# Tuning an antibody against dethiobiotin synthetase

The target is BioD, an ATP-dependent dethiobiotin synthetase from Verrucomicrobiota: MHYFITGTDTDAGKTYVTCLLIEALRREGHAAAGYKPLACGDRVDAHALRQASEDALTLEEVNPVYLKVPASPYAASLLENRTVDVEAARQGFFTLAARFSHVLVEGAGGWEVPLTDKLSMADLAADLAIPIIVVVNNRLGCLNHTILTVKNIQARGLTCAGIILNYAQDERDLASISNRMVLQQFLGVPVLAEIMHGESQMDWPADLAL

The starting binder is an antibody Fv: VH: EVQLQESGAELMKPGASVKISCKATGYNFTDYTIEWIKQRPGHSLEWIGEIGTGSGVTYYNEKVKGKVTFTADASSNTAYMQLSSLTSEDSAVYYCARIGKKKSYWGQGTTLTVSS VL: DIELTQSPATLSVTPGDSVSLSCRASQSVSTLLHWYQQKSHESPRLLIKYATESMSGIPSRFSGSGSGTDFTLSINSVETEDFGVYFCQQIEGQDRTFGGGTKLDIK

Co-folded model of the target and the binder:
């Protein structure tokens, strides 16, 4: 089973959570790899995914499209006077999916971030036709972003496999505890896991298909 | 134990080609990339590139484009680097390496001397 | 190309001294910087990944710090087996450039 990892915003913790998921699969003996189809500004995320995949891939296999300008993909492409190669991003996934039983695809930025004047990250995710996991930065205000993201995924006819709550703060507070309860009641998708600040390991979520 | 064993020293003439080997033992060869590093006498290290040993996908430093070709043979657990059109600037020690999350493993180095 | 400038070029120390080796990048490499040790007539040895992450078996007296353009390798209480050349490498750019090295000599 392959999954697309999106987040409620750039700082939701997508890379951290994706690495934990890859490592959980590999501890259970699965052929798992991370894929960052598109990166802007730096390649920190791509290197982290490569390392979580135990360096089975070259950096270019992990990250075929790289824009140096630290901006959203379409904005970076305009500033660099080039076009985002969405087809290379798409083809790179299918090449890996032929070799690995589990490819975890990490999106750039948020769900609807523009890639070109006509295509967004969501359009790429739809073309891959794999279930979506939404990583949530569990803080005050995250409910709106999460609900909009999940509802957009569902409105496109895509499968949202669930959400993962990431606790970027050192401590849980009443807002972060209540967010879990509200999202569980309001959304029609499972809360797959909660990742506490500083956790370095997770088990593969029970409600997530292998 | 993980080991990388490189081929022996080479003495070559300008214009020739050479193929340096890196035989891996002690692990599943196709599970890790192999990187190649050059060191000229009295100079710093130079990253040459890497190969996905299972996929055959290569990535080269731009400065060696057209000079270097990587291959890998999973049946013999051996990675290869071919250098073409040799010049005196190719005289160096060449290392293969497997760099993992917590451990790195290096070949002993292959000394290439290009002399007219 | 992203250039890395290491300073000092040579550092002479007495065992027991604590030292810091500098690596400066010509542009930001985020945390994508590695440190290597090479002893005379040996293959290089990776000490620190990603500016701060120690490899297994590296003595705790070695530590790395920095991000962006300025990076430091610190050696607390230098031992006689520590002399050799230390290289930084950036892995942000396509060229994955090494610095020129710092030679650590026993005084």
């Amino acid at each position: 089973m392959h999954y697309f990892i999106t987040g409620t915003d750039t700082d939701a913790g997508k890379t951290y959570v994706t690495c934990l998921l890859i490592e959980a699969l590999r501890r259970e003996g699965h052929a798992a790899a991370g894929y960052k189809p598109l990166a802007c500004g730096d390649r920190v995320d791509a290197h982290a995914l490569r390392q979580a995949s135990e360096d089975a891939l070259t950096l270019e296999e992990v990250n075929p499209v790289y824009l140096k300008v630290p901006a959203s993909p379409y904005a970076a492409s305009l500033l660099e006077n080039r076009t985002v190669d969405v087809e290379a991003a798409r083809q790179g996934f299918f090449t890996l999916a032929a070799r690995f039983s589990h490819v975890l695809v990490e999106g750039a930025g948020g769900w609807e971030v523009p890639l070109t004047d006509k295509l967004s990250m969501a359009d790429l995710a739809a073309d891959l036709a794999i279930p979506i996991i939404v990583v949530v930065n569990n803080r005050l205000g995250c409910l709106n972003h999460t609900i909009l993201t999940v509802k957009n995924i569902q409105a496109r006819g895509l499968t949202c496999a669930g959400i993962i709550l990431n606790y970027a703060q050192d401590e849980r507070d009443l807002a972060s505890i209540s967010n879990r309860m509200v999202l569980q009641q309001f959304l029609g998708v499972p809360v797959l896991a909660e990742i506490m600040h500083g956790e370095s390991q997770m088990d593969w979520p029970a409600d997530l298909a292998l | 134990e993980v080991q990388l064993q490189e081929s022996g020293a080479e003495l070559m003439k300008p214009g020739a080609s050479v193929k340096i080997s890196c035989k891996a033992t002690g692990y599943n060869f196709t599970d890790y990339t192999i990187e190649w590093i050059k060191q000229r006498p009295g100079h710093s290290l130079e990253w040459i590139g890497e190969i996905g040993t299972g996929s055959g996908v290569t990535y080269y430093n731009e400065k060696v484009k057209g000079k270097v070709t990587f291959t890998a043979d999973a049946s013999s657990n051996t990675a290869y680097m071919q250098l073409s059109s040799l010049t005196s600037e190719d005289s160096a020690v060449y290392y293969c390496a497997r760099i993992g999350k917590k451990k790195s493993y290096w070949g002993q180095g292959t000394t290439l001397t290009v002399s007219s | 190309d992203i250039e890395l400038t290491q300073s000092p070029a040579t550092l002479s120390v007495t065992p027991g001294d604590s030292v810091s080796l500098s690596c400066r990048a010509s542009q930001s490499v985020s945390t994508l910087l590695h440190w290597y040790q090479q002893k005379s007539h040996e293959s290089p040895r990776l000490l620190i990944k990603y500016a701060t992450e120690s490899m297994s078996g590296i003595p705790s007296r070695f530590s790395g710090s920095g991000s962006g353009t300025d990076f430091t390798l610190s050696i607390n209480s230098v031992e006689t087996e520590d002399f050799g050349v230390y290289f930084c490498q950036q892995i942000e750019g396509q060229d994955r450039t090494f610095g020129g090295g710092t030679k650590l000599d026993i005084k």

The site is largely helical, with flanking loops, and rich in charge. The heavy chain covers target Asp55 through Glu61 and forms salt bridges to target Arg50 and Glu23. The light chain meets target Asp42, Arg43, Val44, His47, Gln51 and Tyr66. Residues are numbered sequentially along each chain, not by an antibody scheme.

Every structure and outcome here is computed, with nothing measured in a lab. Each mutant is compared with the parent, the best design so far.

## 1. Is predicted binding preserved, improved or reduced by heavy-chain Thr33Trp with light-chain Leu32Thr/Glu92His?

Sharply reduced. In the parent, heavy-chain Thr33 hydrogen-bonds to target Arg50 and lies against Leu57 and Thr58, where tryptophan may be too bulky. Light-chain Leu32 rests on target Arg43, Val44 and His47, while light-chain Glu92 hydrogen-bonds to target Tyr66 and the Arg43 backbone. The mutant cannot be placed reliably, so the cause stays open.

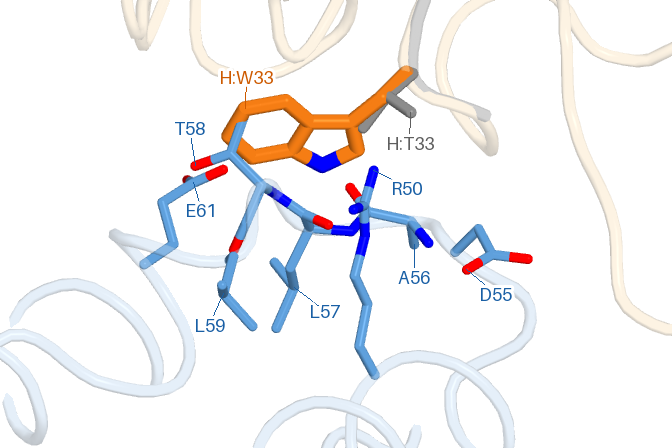
Heavy-chain Thr33Trp overlaid on the parent's pose near target Arg50, Leu57 and Thr58, with the old side chain gray, the new one orange and target residues blue. Here and below, any dashes link polar atoms that lie close in one sampled model; the description keeps to bonds found in a majority of the models.

## 2. Would heavy-chain Asp31Gly/Ser55Arg with light-chain Thr31Val be preferred over the parent?

No, the parent is predicted to bind far better. Position 31 on either chain only grazes the target, but heavy-chain Ser55 hydrogen-bonds to target Glu61. Arginine suits that acid in charge, yet may be too long for the space. No dependable pose emerges to check this.

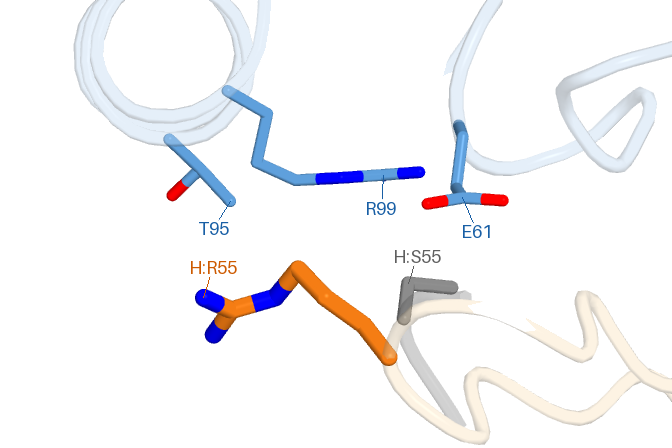
Heavy-chain Ser55Arg overlaid on the parent's pose near target Glu61 and Arg99.

## 3. Is heavy-chain Thr33Val/Ile99His/Lys101Arg tolerated without loss of predicted affinity?

Yes, and predicted affinity even improves. Heavy-chain Val33, similar in shape to threonine, gives up the hydrogen bond to target Arg50 but keeps the backbone bond to Asp55 and the packing on Leu57 and Thr58. Heavy-chain His99, like the isoleucine, just brushes target Asp55.

Heavy-chain Arg101 retains lysine's salt bridge to target Glu23 and adds a hydrogen bond to the target's Gln51 backbone. Its broad guanidinium group can serve several partners at once, a plausible but unisolated source of the gain. This mutant becomes the parent.

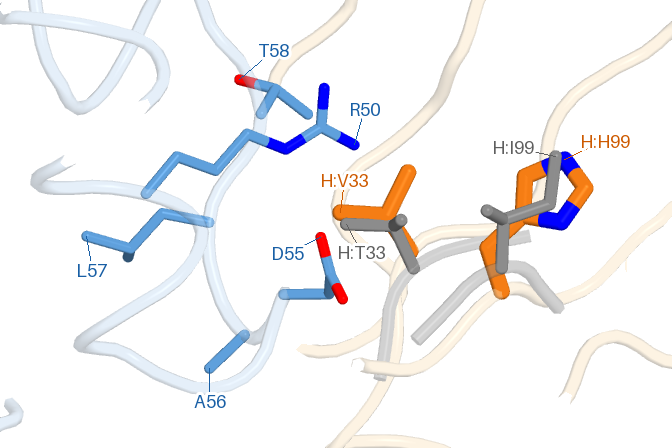
Heavy-chain Thr33Val/Ile99His beside target Arg50, Asp55, Leu57 and Thr58.

## 4. Does heavy-chain Ile51Val/Gly52Lys with light-chain Ser30Gln preserve, improve or reduce predicted binding?

It reduces it greatly, leaving no trustworthy pose. In the parent, heavy-chain Ile51 and Gly52 skim target Thr58, the glycine also nearing target Glu61, and light-chain Ser30 skims target Asp42 and Val44. These light contacts explain little, though lysine may need room that glycine never did.

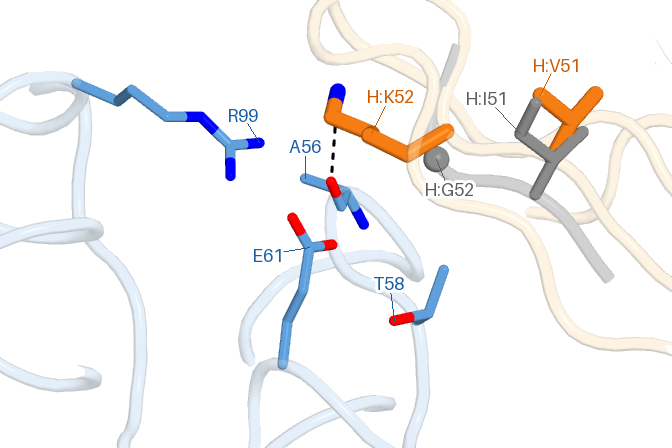
Heavy-chain Ile51Val/Gly52Lys near target Thr58, Glu61 and Arg99.

## 5. Would light-chain Ser30Gly/Glu92Asp/Arg96Thr engage the target better than the parent?

No, the prediction strongly favors the parent. Light-chain Asp92 still reaches target Asp42 and the Arg43 backbone, but the shorter acid loses the hydrogen bond to target Tyr66. Light-chain Gly30 and Thr96 make no lasting contact, and heavy-chain Tyr59 lets go of target Arg43 and Leu59. The mutant does remove light-chain Arg96's like-charge pairing with target Arg50, but any relief appears outweighed.

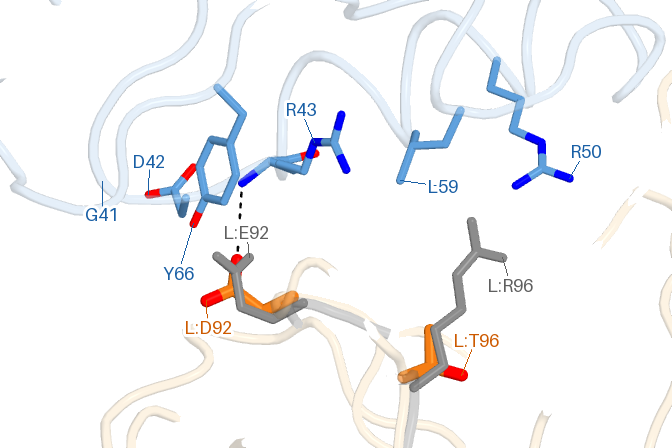
Light-chain Glu92Asp/Arg96Thr with target Asp42, Arg43, Arg50 and Tyr66.

## 6. Can the parent take light-chain Leu32Gln/Ile91Tyr/Glu92Tyr without losing affinity?

No, predicted affinity falls steeply, and the model finds no convincing pose. Light-chain Leu32 and Ile91 both lie against target His47 in the parent. A polar glutamine and a bulky tyrosine may spoil that fit, while light-chain Glu92's hydrogen bonds are put at risk too.

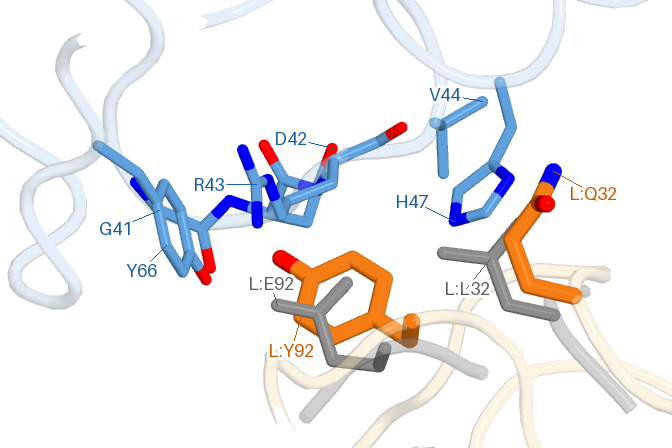
Light-chain Leu32Gln/Glu92Tyr overlaid on the parent's pose near target Arg43, Val44, His47 and Tyr66.

## 7. Is predicted binding preserved, improved or reduced following light-chain Lys49Phe/Glu92His/Arg96Tyr?

Reduced. Light-chain Phe49, in the framework, leans on target Gln51 but cannot hydrogen-bond to it as lysine did. Light-chain His92 loses the bonds to target Arg43 and Tyr66 and only grazes Asp42. Light-chain Tyr96 removes the charge near target Arg50 but makes just faint contact with His47 and Leu59. The lost hydrogen bonds are a likely cost.

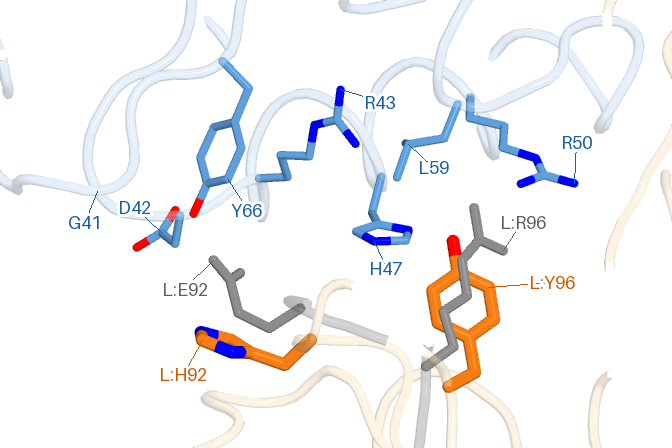
Light-chain Glu92His/Arg96Tyr with target Asp42, Arg43, Arg50, Leu59 and Tyr66.

## 8. Would heavy-chain Ser55Tyr/Tyr59Pro with light-chain Lys49Ser be the preferred binder?

No, the parent is expected to bind much better. Each replaced residue makes a hydrogen bond in the parent: heavy-chain Ser55 to target Glu61, heavy-chain Tyr59 to target Arg43, and light-chain Lys49 to target Gln51. Proline could also distort the heavy-chain backbone. With the mutant's pose uncertain, these risks cannot be separated.

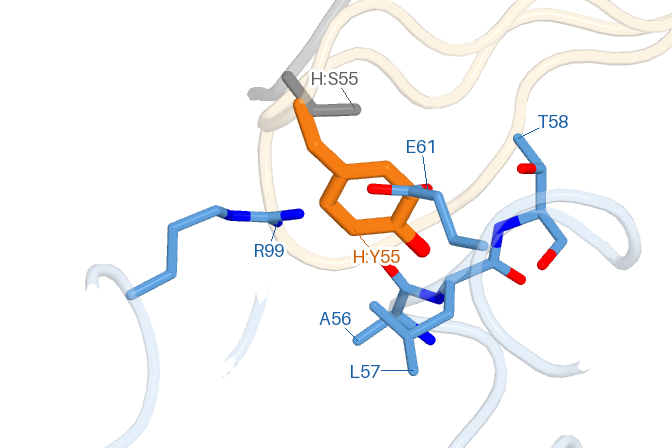
Heavy-chain Ser55Tyr overlaid on the parent's pose near target Thr58, Glu61 and Arg99.

## 9. Is heavy-chain Tyr32Arg with light-chain Ser30Leu/Tyr50Glu tolerated without loss of affinity?

No, the predicted loss is large. Heavy-chain Arg32 turns a glancing contact into a salt bridge with target Glu54, but also approaches the positive target Arg26. Light-chain Leu30 gains packing on target Asp42 and Val44. Light-chain Glu50 hydrogen-bonds to target Gln51 but loses the tyrosine's packing on His47 and Gln51. Repulsion and the missing ring may cost more than the new contacts return.

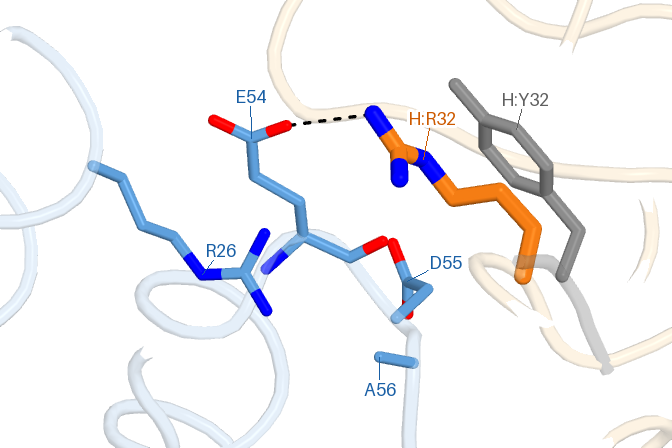
Heavy-chain Tyr32Arg with target Arg26, Glu54 and Asp55.

## 10. What happens to predicted binding after heavy-chain Gly52Ser with light-chain Ile91Val/Arg96Tyr?

It improves. Heavy-chain Ser52 adds a hydrogen bond to target Glu61, its hydroxyl apparently fitting where mutant 4's lysine may not. Light-chain Val91 keeps isoleucine's packing and backbone bond to target His47, and light-chain Tyr50 gains a hydrogen bond to that histidine. Light-chain Tyr96 swaps the like charge beside target Arg50 for packing on target Leu59, although heavy-chain Tyr59 loses its hold on target Arg43 and Leu59.

Arg96Tyr also appeared in the weaker mutant 7, so its value cannot be judged apart from its companions. All three mutations pass into the new parent.

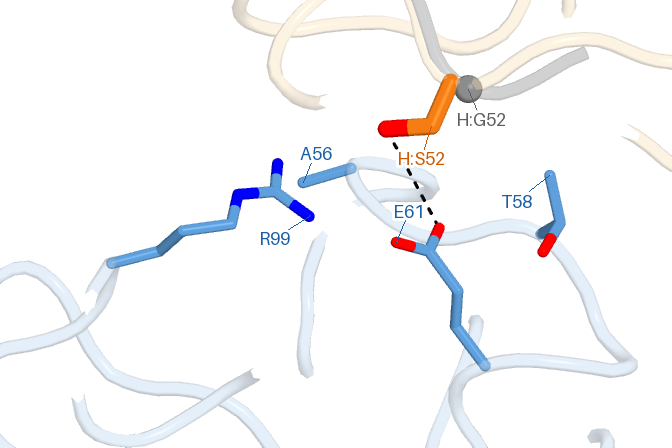
Heavy-chain Gly52Ser beside target Thr58 and Glu61.

## 11. Would heavy-chain Ser52Trp/Ser55Asp with light-chain Glu92Tyr be preferred over the parent?

No, the parent is predicted to be far stronger, and the mutant has no reliable pose. Both heavy-chain serines hydrogen-bond to target Glu61 in the parent. Tryptophan probably crowds that spot, and aspartate would set acid against acid. Light-chain Glu92, the partner of target Tyr66, is replaced as well.

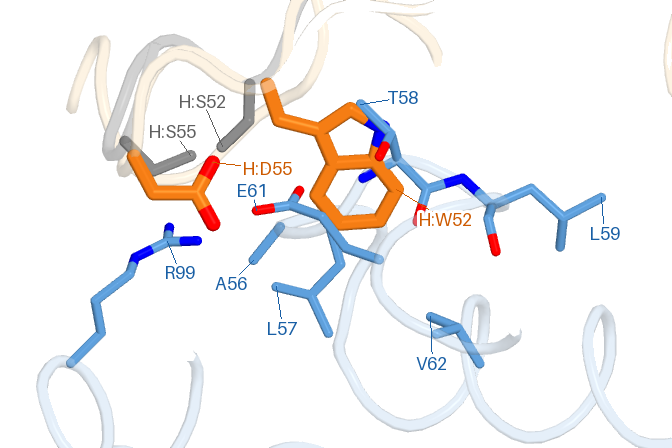
Heavy-chain Ser52Trp/Ser55Asp overlaid on the parent's pose near target Thr58 and Glu61.

## 12. Does affinity survive heavy-chain Asp31Tyr/Arg101Tyr with light-chain Ser30Ile?

No, predicted affinity drops heavily. Heavy-chain Tyr101 lies against target Gln51 and Glu54, but a neutral ring cannot keep the salt bridge to target Glu23. Heavy-chain Tyr31 stays marginal, like the aspartate. Light-chain Ile30 gains packing on target Asp42 and Val44, while light-chain Leu32 and Glu92 lose their hold on target Arg43. Both flanks of the interface may be weakened.

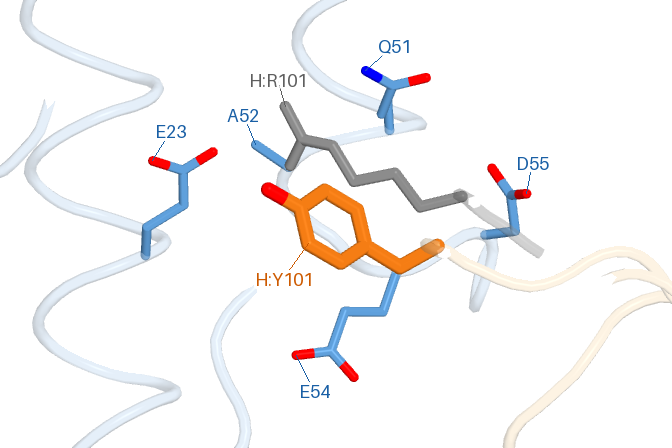
Heavy-chain Arg101Tyr with target Glu23, Gln51 and Glu54.

## 13. Is predicted binding preserved, improved or reduced by heavy-chain Val57His with light-chain Glu53Tyr/Gln94Tyr?

Roughly preserved. Heavy-chain His57 keeps valine's packing on target Glu61 and adds a hydrogen bond to target Thr58. Light-chain Tyr94 trades a hydrogen bond to target Glu60 for one to the target's Tyr66 backbone, and settles against Tyr66 and Lys68. Light-chain Tyr53 loses a faint contact with target Gln51. Gains and losses seem to cancel, and the parent stays.

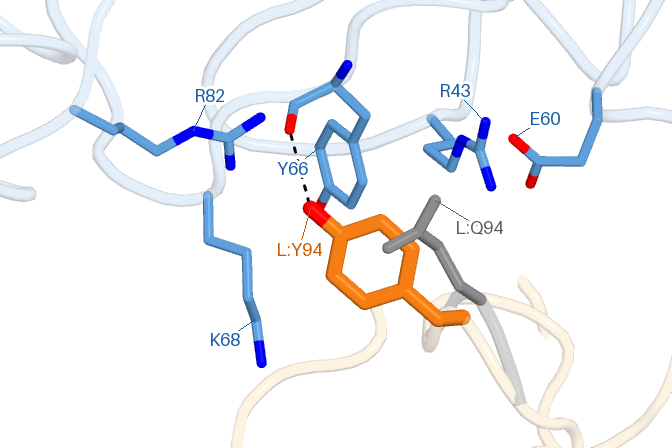
Light-chain Gln94Tyr with target Glu60, Tyr66 and Lys68.

## 14. Would heavy-chain Ser52Ile/Ser55Glu with light-chain Leu32Met be favored over the parent?

No, the parent is modelled to bind far better. The heavy chain loses both serine hydroxyls facing target Glu61 and gains a potentially repulsive acid. Light-chain Met32 is a milder change for the leucine on target Arg43, Val44 and His47, but without a credible pose its effect is unknown.

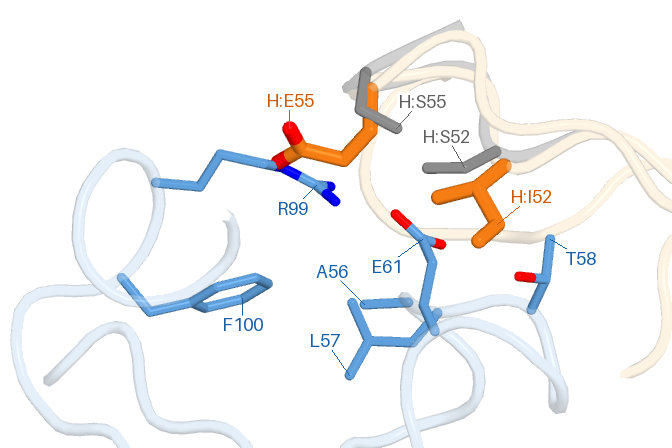
Heavy-chain Ser52Ile/Ser55Glu overlaid on the parent's pose near target Thr58 and Glu61.

## What this target wants

The best design is mutant 10, carrying heavy-chain Thr33Val/Gly52Ser/Ile99His/Lys101Arg and light-chain Ile91Val/Arg96Tyr. It is predicted to bind far better than the start, with a confidently modelled interface.

Its sequence is: VH: EVQLQESGAELMKPGASVKISCKATGYNFTDYVIEWIKQRPGHSLEWIGEISTGSGVTYYNEKVKGKVTFTADASSNTAYMQLSSLTSEDSAVYYCARHGRKKSYWGQGTTLTVSS VL: DIELTQSPATLSVTPGDSVSLSCRASQSVSTLLHWYQQKSHESPRLLIKYATESMSGIPSRFSGSGSGTDFTLSINSVETEDFGVYFCQQVEGQDYTFGGGTKLDIK

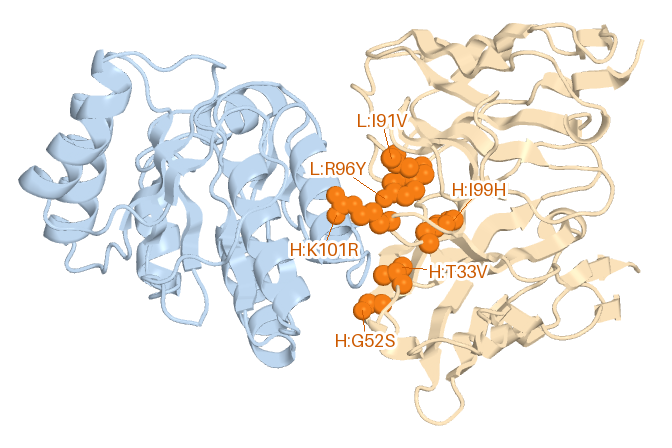
The final complex, with the target pale blue, the binder pale orange and side chains that differ from the start as orange spheres.

Mutations always came in groups, so these preferences are inferences. On the heavy chain, the predictions favor small hydroxyls at 52 and 55 for target Glu61, a compact residue at 33 against target Leu57 and Thr58, and arginine at 101 for target Glu23. Heavy-chain Glu50, never varied, supplies the salt bridge to target Arg50.

On the light chain, they favor Leu32, Tyr50 and a small branched residue at 91 around target His47, Lys49 for target Gln51, and tyrosine at 96 against target Leu59. Glutamate at 92 has the reach for both target Arg43 and Tyr66, and every mutant replacing it fares worse.

The predictions argue against bulky or acidic residues facing target Glu61, against giving up the salt bridge to target Glu23, and against trading the packing around target His47 for new contacts at the rim.